# Swapping residues on a nanobody against a Clostridium DUF3783 protein

The surface this nanobody covers is mostly helical, with some strand and loop, and mixes nonpolar side chains with charged ones. It belongs to a DUF3783 domain-containing protein from Clostridium.

Target sequence: MNSSKNILVYGVEPSKILFLNSFFSKNRLPSCNCIDDSMENMIMSDILKDASKNTKCSSSKQSIIIFNNLSQVEMSTAIALIKKVLKPKPIFASITPNSITWTFAQLKEELINEKKFFEGK

Starting nanobody: QVQLQESGGGLVQSGGSLRLSCAASRNDLRFSDMGWYRQAPGNQRELVASIDVLGDAEYVDSVKGRFTISRDIAENTVYLQMNSLNPEDTAVYYCKGEALLPRSLRDYWGKGTQVTVSS

In silico complex, binder last:
């Protein structure tokens, strides 16, 4: 199983990534790994395998943060730090035994639909 | 299953003080935010105070200087010290925690505790 810790970031502009990485470094959290729409057909396990290699971040209407293999302490700290930099708050999620087998397009769609469901009063 | 349990509510005279406590049933879950909301009859539930894991707190203007939020992160517990209470503070006070479980960030609510401030 993948033992590395990842913070995958979608839809966040590069200047904000710099701020996040500074905060993460001070808090012993991994640096952001960017994902983008060119990766939509990749399975999440493959994305995590190559997370550090090559991707440019760009802003999007809806930003998404996906945690892999972080502890509850690490995730709660990361969420608090991210909420100081990103307004409005992004969708926060973690990789599960189910979602690790999905494509990024499938996971993104599920997270957006889930947000609409819980927010659509 | 996550359960939040409030305590410390009750009846108090105007000008008095109360201390609310809220504890989570699980210690393996770390809340990013914890806080207090209140709802008086006929009103919408409103934020009173919240505090994140970094210790940064937010208050609604009507309670600034009178209420203090604090938390014990290791015990998954949040407190609200309520001083200089007035009848307009009468409401059901709800504890809220925000945590990532199972897959996405979700809000968890307590059942509420009644605070009644008499003149």
């Amino acid at each position: 199983m993948n033992s590395s810790k990842n913070i995958l970031v979608y839809g966040v502009e590069p200047s904000k990534i710099l701020f996040l990485n500074s905060f993460f470094s001070k808090n012993r959290l991994p640096s952001c790994n960017c994902i983008d729409d060119s990766m939509e057909n990749m399975i999440m396990s493959d994305i995590l395998k190559d997370a550090s290699k090559n991707t440019k971040c760009s802003s999007s209407k809806q930003s998404i943060i996906i945690f892999n293999n972080l502890s509850q302490v690490e995730m709660s700290t990361a969420i608090a730090l991210i909420k100081k930099v990103l307004k409005p708050k992004p969708i926060f999620a973690s990789i599960t035994p189910n979602s690790i087998t999905w494509t990024f397009a499938q996971l993104k769609e599920e997270l957006i639909n889930e947000k609409k469901f819980f927010e659509g009063k | 299953q996550v359960q939040l349990q409030e305590s410390g509510g009750g009846l108090v005279q105007s000008g008095g003080s109360l201390r609310l406590s809220c504890a989570a049933s699980r210690n393996d879950l770390r809340f990013s935010d914890m806080g207090w909301y209140r709802q008086a009859p006929g009103n919408q539930r409103e934020l009173v105070a919240s505090i994140d894991v970094l210790g940064d707190a937010e208050y609604v203007d009507s309670v600034k200087g009178r209420f203090t939020i604090s938390r014990d992160i290791a015990e998954n517990t949040v407190y609200l010290q309520m001083n200089s209470l007035n009848p307009e503070d009468t409401a059901v006070y709800y504890c809220k925690g925000e945590a990532l479980l199972p897959r996405s960030l979700r809000d968890y609510w307590g059942k509420g505790t009644q605070v009644t401030v008499s003149s």

Every structure and binding outcome here is computed by a model rather than measured. Numbering runs sequentially along each chain, without an antibody scheme. Each trial makes swaps in the binder and is compared with the best design so far.

## Trial 1: F31Y and S104D

What do F31Y in CDR1 and S104D in CDR3 do? The predicted effect is negative. Y31 gains contact with the target's Q72 and V73, while binder R30 loses it. D104 trades serine's hydrogen bond to target E114 for contacts with I91 and the F92 backbone, perhaps because like charges repel.

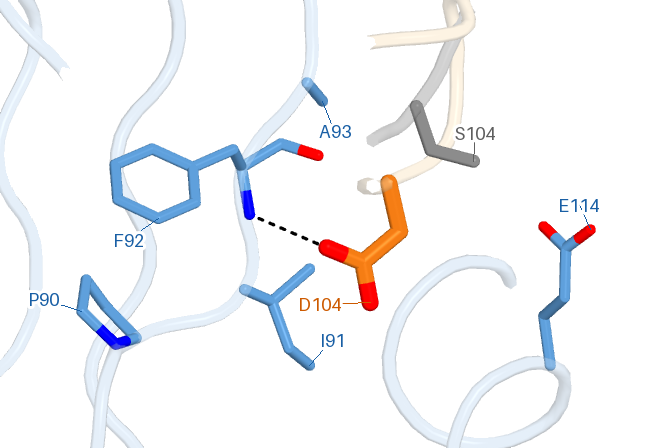
S104D near target I91, F92 and E114, with the old side chain gray, the new one orange and target residues blue. These views use one predicted model apiece and draw its polar contacts as dashes; only those that persist from model to model count as bonds in the text.

## Trial 2: F31P and D52G

How does F31P fare alongside D52G in CDR2? The pair is predicted to be strongly deleterious, and the model cannot place the binder reliably. F31 only grazed the target, whereas D52 lay against its A80 and formed a salt bridge with K84. Glycine removes that charge and proline constrains the backbone; either could be responsible.

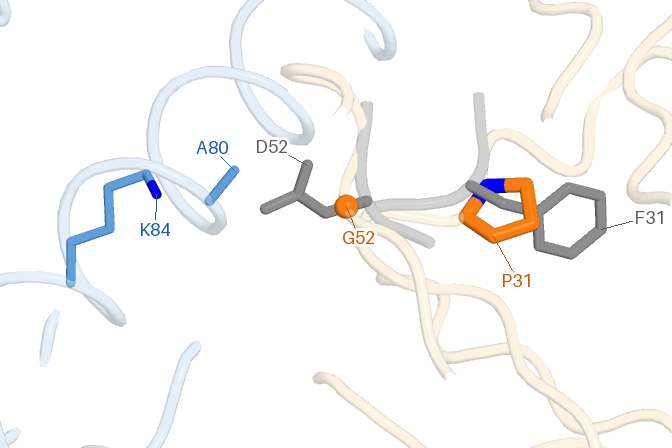
D52G and F31P, with target A80 and K84.

## Trial 3: L54Y and L105R

Can L54Y in CDR2 and L105R in CDR3 improve the fit? The predicted effect is strongly negative, with no trustworthy bound structure. L54 rested on the target's A80, L81 and K84, and L105 on its I79 and F92. A bulky ring or a charge may disrupt these largely nonpolar contacts.

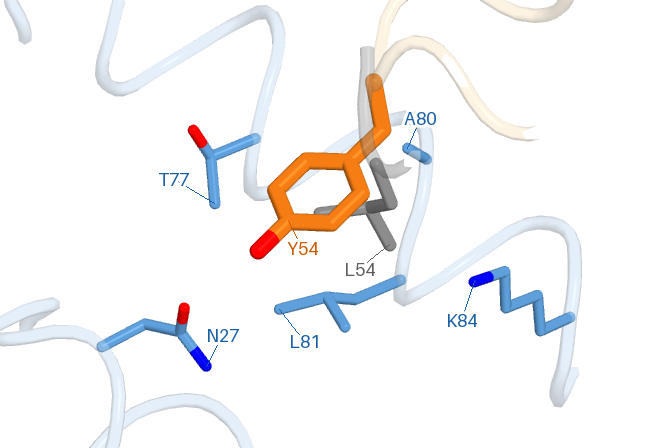
L54Y among target T77, A80, L81 and K84.

## Trial 4: E98I

What happens with E98I in CDR3? This swap is predicted to be highly deleterious. E98 formed salt bridges with the target's K83 and K89, while isoleucine finds no lasting partner. Binder R103 and L105 also lose their backbone hydrogen bonds to the target, suggesting that the glutamate helps anchor the loop.

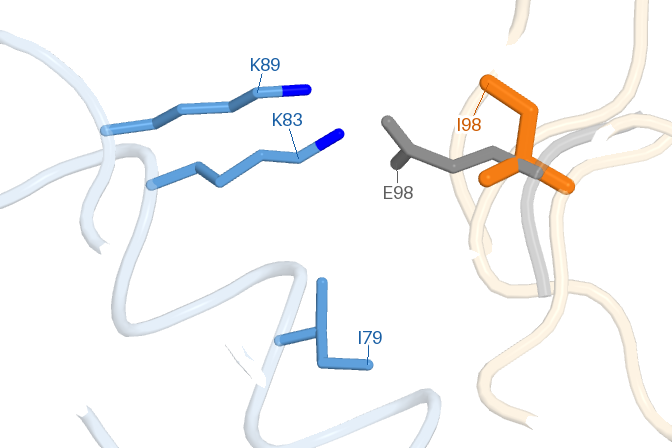
E98I near target I79, K83 and K89.

## Trial 5: R106V

Does R106V, further along CDR3, make a difference? Yes, the predicted effect is negative. Arginine lay against the target's F118, which valine seems too short to reach. Neighboring contacts shift too, and binder S104 loses its hydrogen bond to target E114.

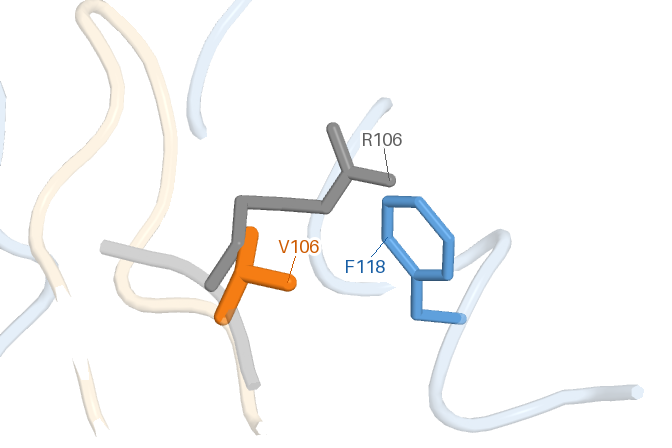
R106V beside target F118.

## Trial 6: L100I and S104Y

What comes of pairing L100I with S104Y in CDR3? The pair is predicted to be beneficial, and both swaps are carried forward. I100 keeps leucine's pocket, lined by the target's F67, M75, I79, F92 and A93, and adds a backbone hydrogen bond to Q72. Y104 gives up serine's hydrogen bond to target E114, but bonds to E110 and lies against L111 and E114. The broader contact may outweigh the salt bridges lost by binder D33 and R103, though neither swap is isolated.

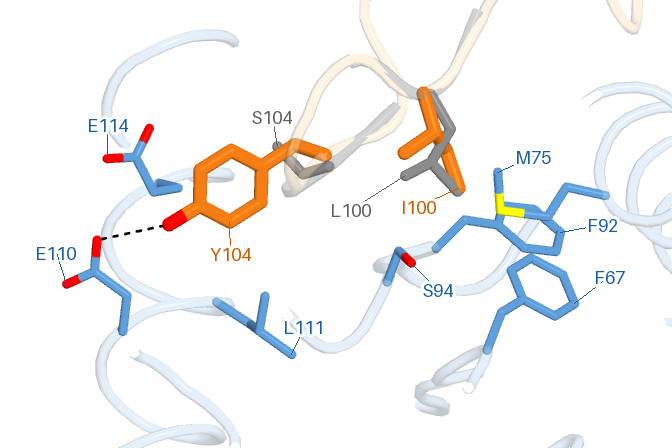
L100I and S104Y, with target F67, M75, F92, E110, L111 and E114.

## Trial 7: P102G

How does CDR3 respond to P102G? The predicted effect is positive, so G102 joins the best design so far. Proline and glycine alike only brush the target's S94 and T96, so contacts do not explain the gain. A freer backbone may let the loop settle more easily.

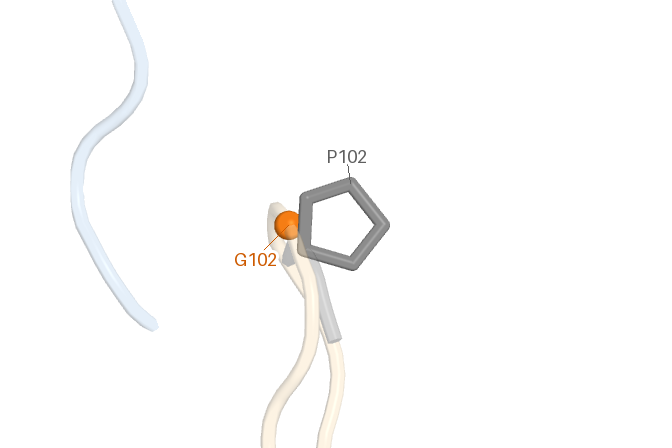
P102G, with no target residue near enough to draw.

## Trial 8: R30H and F31L

What do R30H and F31L bring to CDR1? Together they are predicted to be deleterious. H30 keeps arginine's contacts with the target's Q72 and V73 and adds a hydrogen bond to S76, while position 31 stays marginal. The cost may lie elsewhere, as binder S32 and I100 both lose contact with target I79.

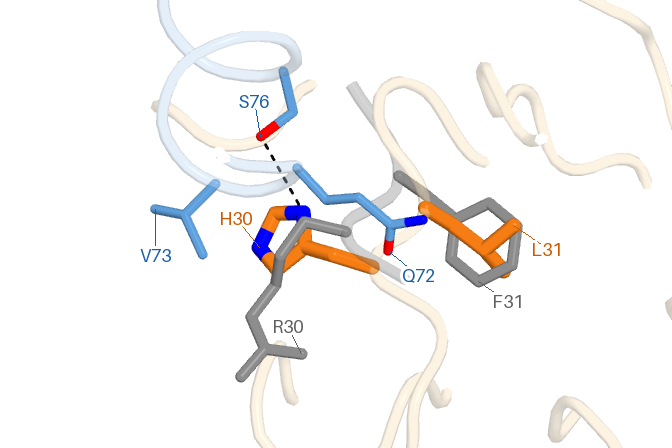
R30H and F31L near target Q72, V73 and S76.

## Trial 9: R30T and F31Q

What about R30T with F31Q? Here the predicted effect is negative. T30 fails to keep arginine's hold on the target's Q72 and V73, although Q31 now touches V73. Binder S32 also comes away from target S76 and I79, suggesting that CDR1 has shifted.

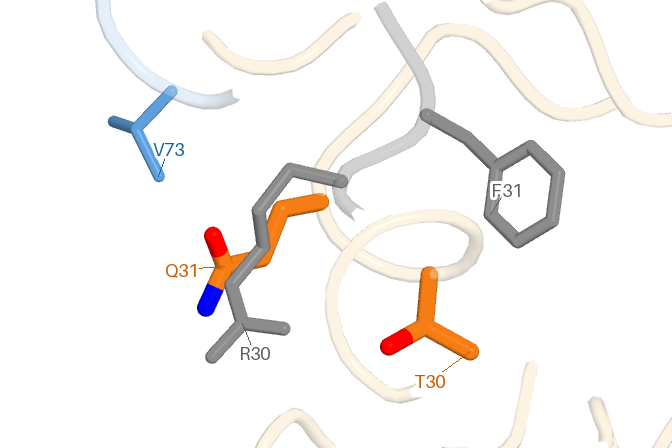
R30T and F31Q near target V73, with the old binder overlaid on the new pose.

## Trial 10: R30T

What does R30T do alone? It is predicted to be neutral and is not kept. Threonine preserves the backbone hydrogen bond to the target's Q72 and the packing on Q72 and V73, and also engages S76. The previous loss therefore probably came from F31Q or from the combination.

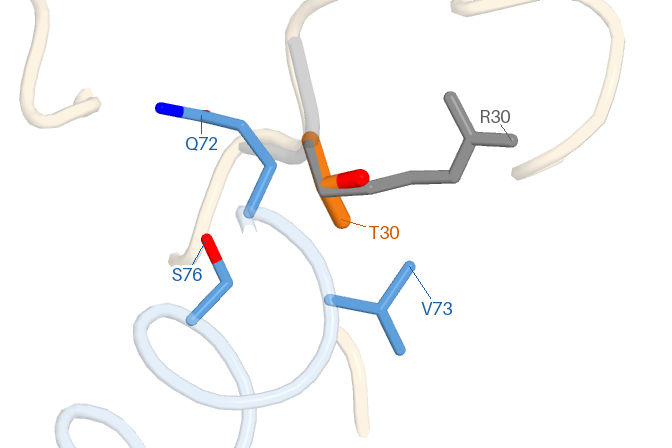
R30T with target Q72, V73 and S76.

## Trial 11: L29R and Y104R

How do L29R in CDR1 and Y104R in CDR3 perform? They make little predicted difference, and neither is kept. Position 29 goes from grazing the target's Q72 to having no steady partner. R104 exchanges tyrosine's contacts with target E110 and L111 for a salt bridge with E114 and packing on F118, possibly an even trade.

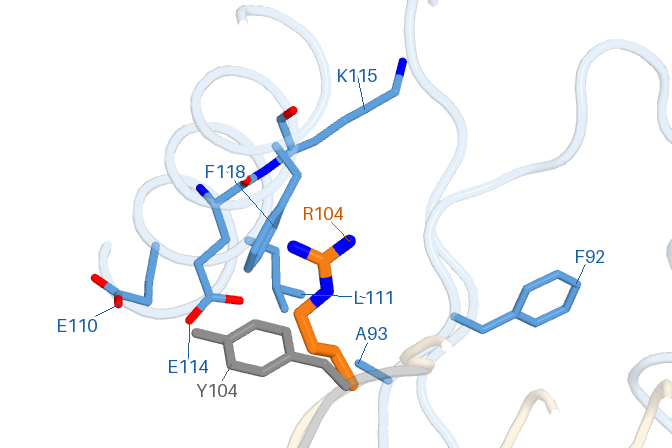
Y104R among target E110, L111, E114 and F118.

## Trial 12: I100F

Does I100F suit the nonpolar pocket? The swap is predicted to be deleterious. Phenylalanine keeps isoleucine's packing partners and also reaches the target's F92, but the backbone hydrogen bond to Q72 disappears. The larger ring may push the loop out of position.

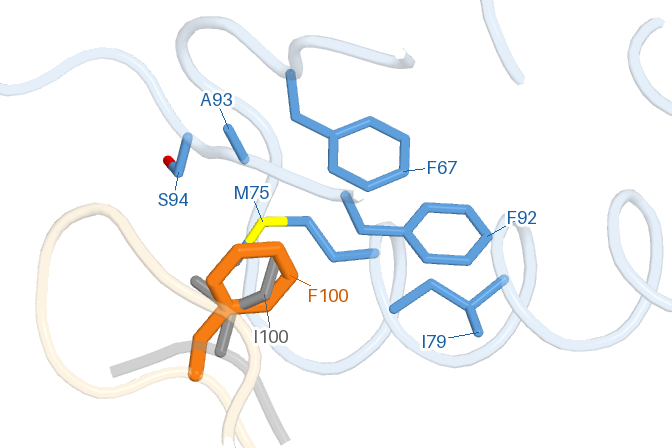
I100F among target F67, M75, I79 and F92.

## Trial 13: S32G and D52Q

What follows from S32G in CDR1 with D52Q in CDR2? A large negative effect is predicted. G32 makes a backbone hydrogen bond to the target's S76 but lacks serine's packing on S76 and I79. Uncharged Q52 loses the contact with target A80 and the salt bridge to K84. Either loss could matter.

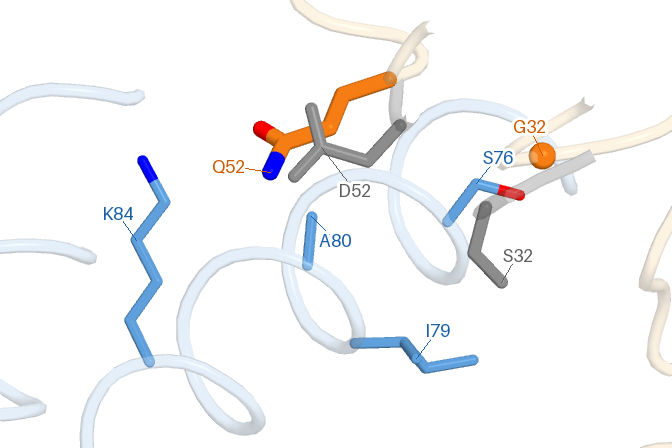
S32G and D52Q, with target S76, I79, A80 and K84.

## Trial 14: I100G

How does the pocket take I100G? This swap is predicted to be severely deleterious. Isoleucine sat against the target's F67, M75, I79, A93 and S94, whereas glycine makes no stable contact. Leaving this hydrophobic hollow unfilled is the likely cost.

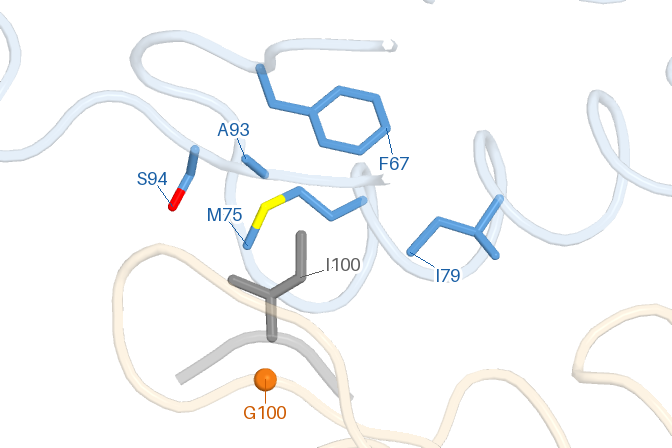
I100G near target F67, M75, I79, A93 and S94.

## Trial 15: I100F and Y104R

What if I100F and Y104R are combined? Their predicted effect is negative, as for I100F alone. F100 again fills the pocket without the hydrogen bond to the target's Q72. R104 again pairs with target E114 and lies on F118, which binder R106 no longer touches. The new salt bridge apparently cannot offset these losses.

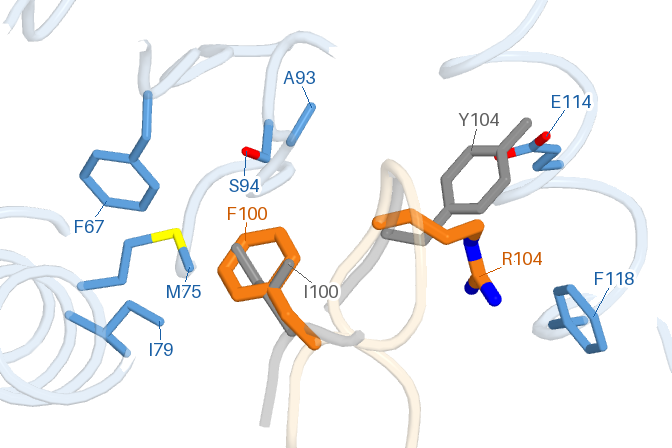
I100F and Y104R, with target F67, M75, I79, E114 and F118.

## Trial 16: D33F and D52L

What do D33F in CDR1 and D52L in CDR2 achieve? They are predicted to be strongly deleterious. F33, like the aspartate it replaces, hardly meets the target's K83. L52 keeps contact with target A80 but cannot form the salt bridge to K84. Removing negative charge beside these lysines is a plausible cause.

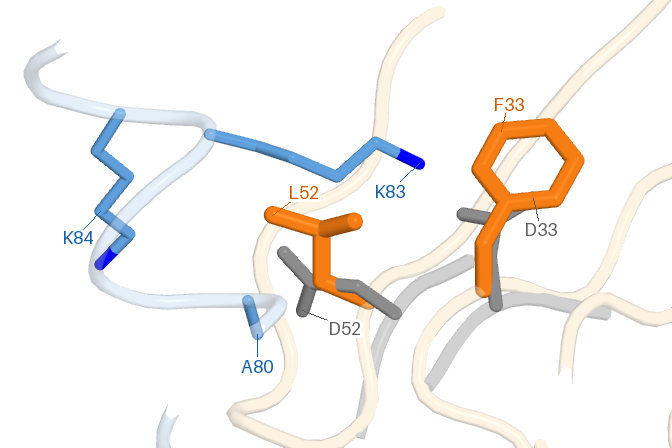
D52L and D33F near target A80, K83 and K84.

## Trial 17: R103L and L105F

How do R103L and L105F change the binding? The predicted effect is positive, and both are kept. L103 loses arginine's contact with the target's T96 and salt bridge to E110, but retains the S94 backbone hydrogen bond and nestles against W102, L107 and L111. F105 stays on target I79 and F92, though without leucine's backbone hydrogen bond. Binder D33 regains its salt bridge to target K83. Better hydrophobic packing may explain the gain, but the swaps share the credit.

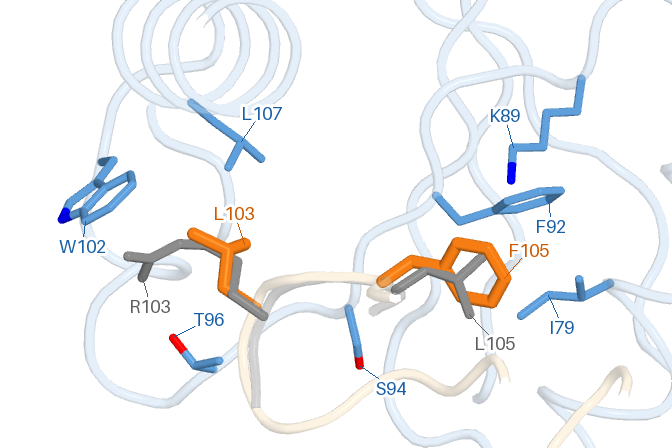
R103L and L105F, with target I79, F92, S94, W102 and L107.

## The resulting design

The best design overall carries L100I, P102G, R103L, S104Y and L105F, all in CDR3. It is predicted to bind far better than the start, with a confidently modelled interface.

Final nanobody: QVQLQESGGGLVQSGGSLRLSCAASRNDLRFSDMGWYRQAPGNQRELVASIDVLGDAEYVDSVKGRFTISRDIAENTVYLQMNSLNPEDTAVYYCKGEAILGLYFRDYWGKGTQVTVSS

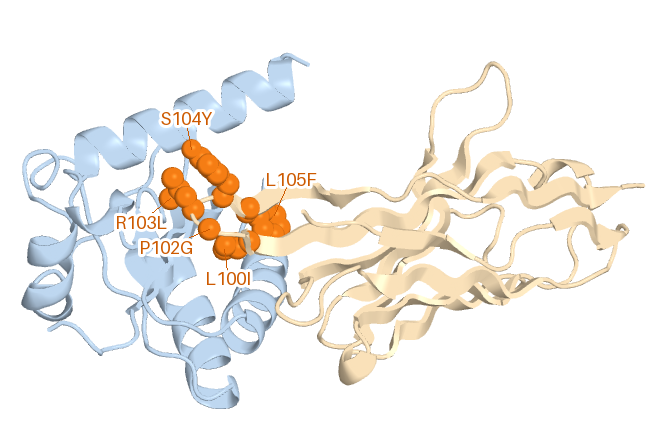
The whole final complex, with the target pale blue, the binder pale orange and side chains that differ from the start as orange spheres.

## What this target wants from a binder

The predictions favor a CDR3 that covers the target's nonpolar surface. Binder position 100 suits a medium aliphatic side chain in the pocket around target F67, M75 and I79; phenylalanine does worse and glycine far worse. Glycine is preferred to proline at 102. The favored combination also puts leucine at 103 against target W102, L107 and L111, tyrosine at 104 beside E110 and E114, and phenylalanine at 105 on I79 and F92. Binder R106 reaches target F118 and does better than valine.

The predictions also favor acidic side chains facing the target's lysines: binder D33 and E98 at K83, and D52 and D56 at K84. The evidence is firmest for E98. Every trial replacing D52 fares far worse, but always with another swap present, and D56 is untested.

Binder position 30 tolerates threonine. On evidence from paired swaps only, avoid replacing F31, S32 or L54, or placing aspartate at 104 or arginine at 105.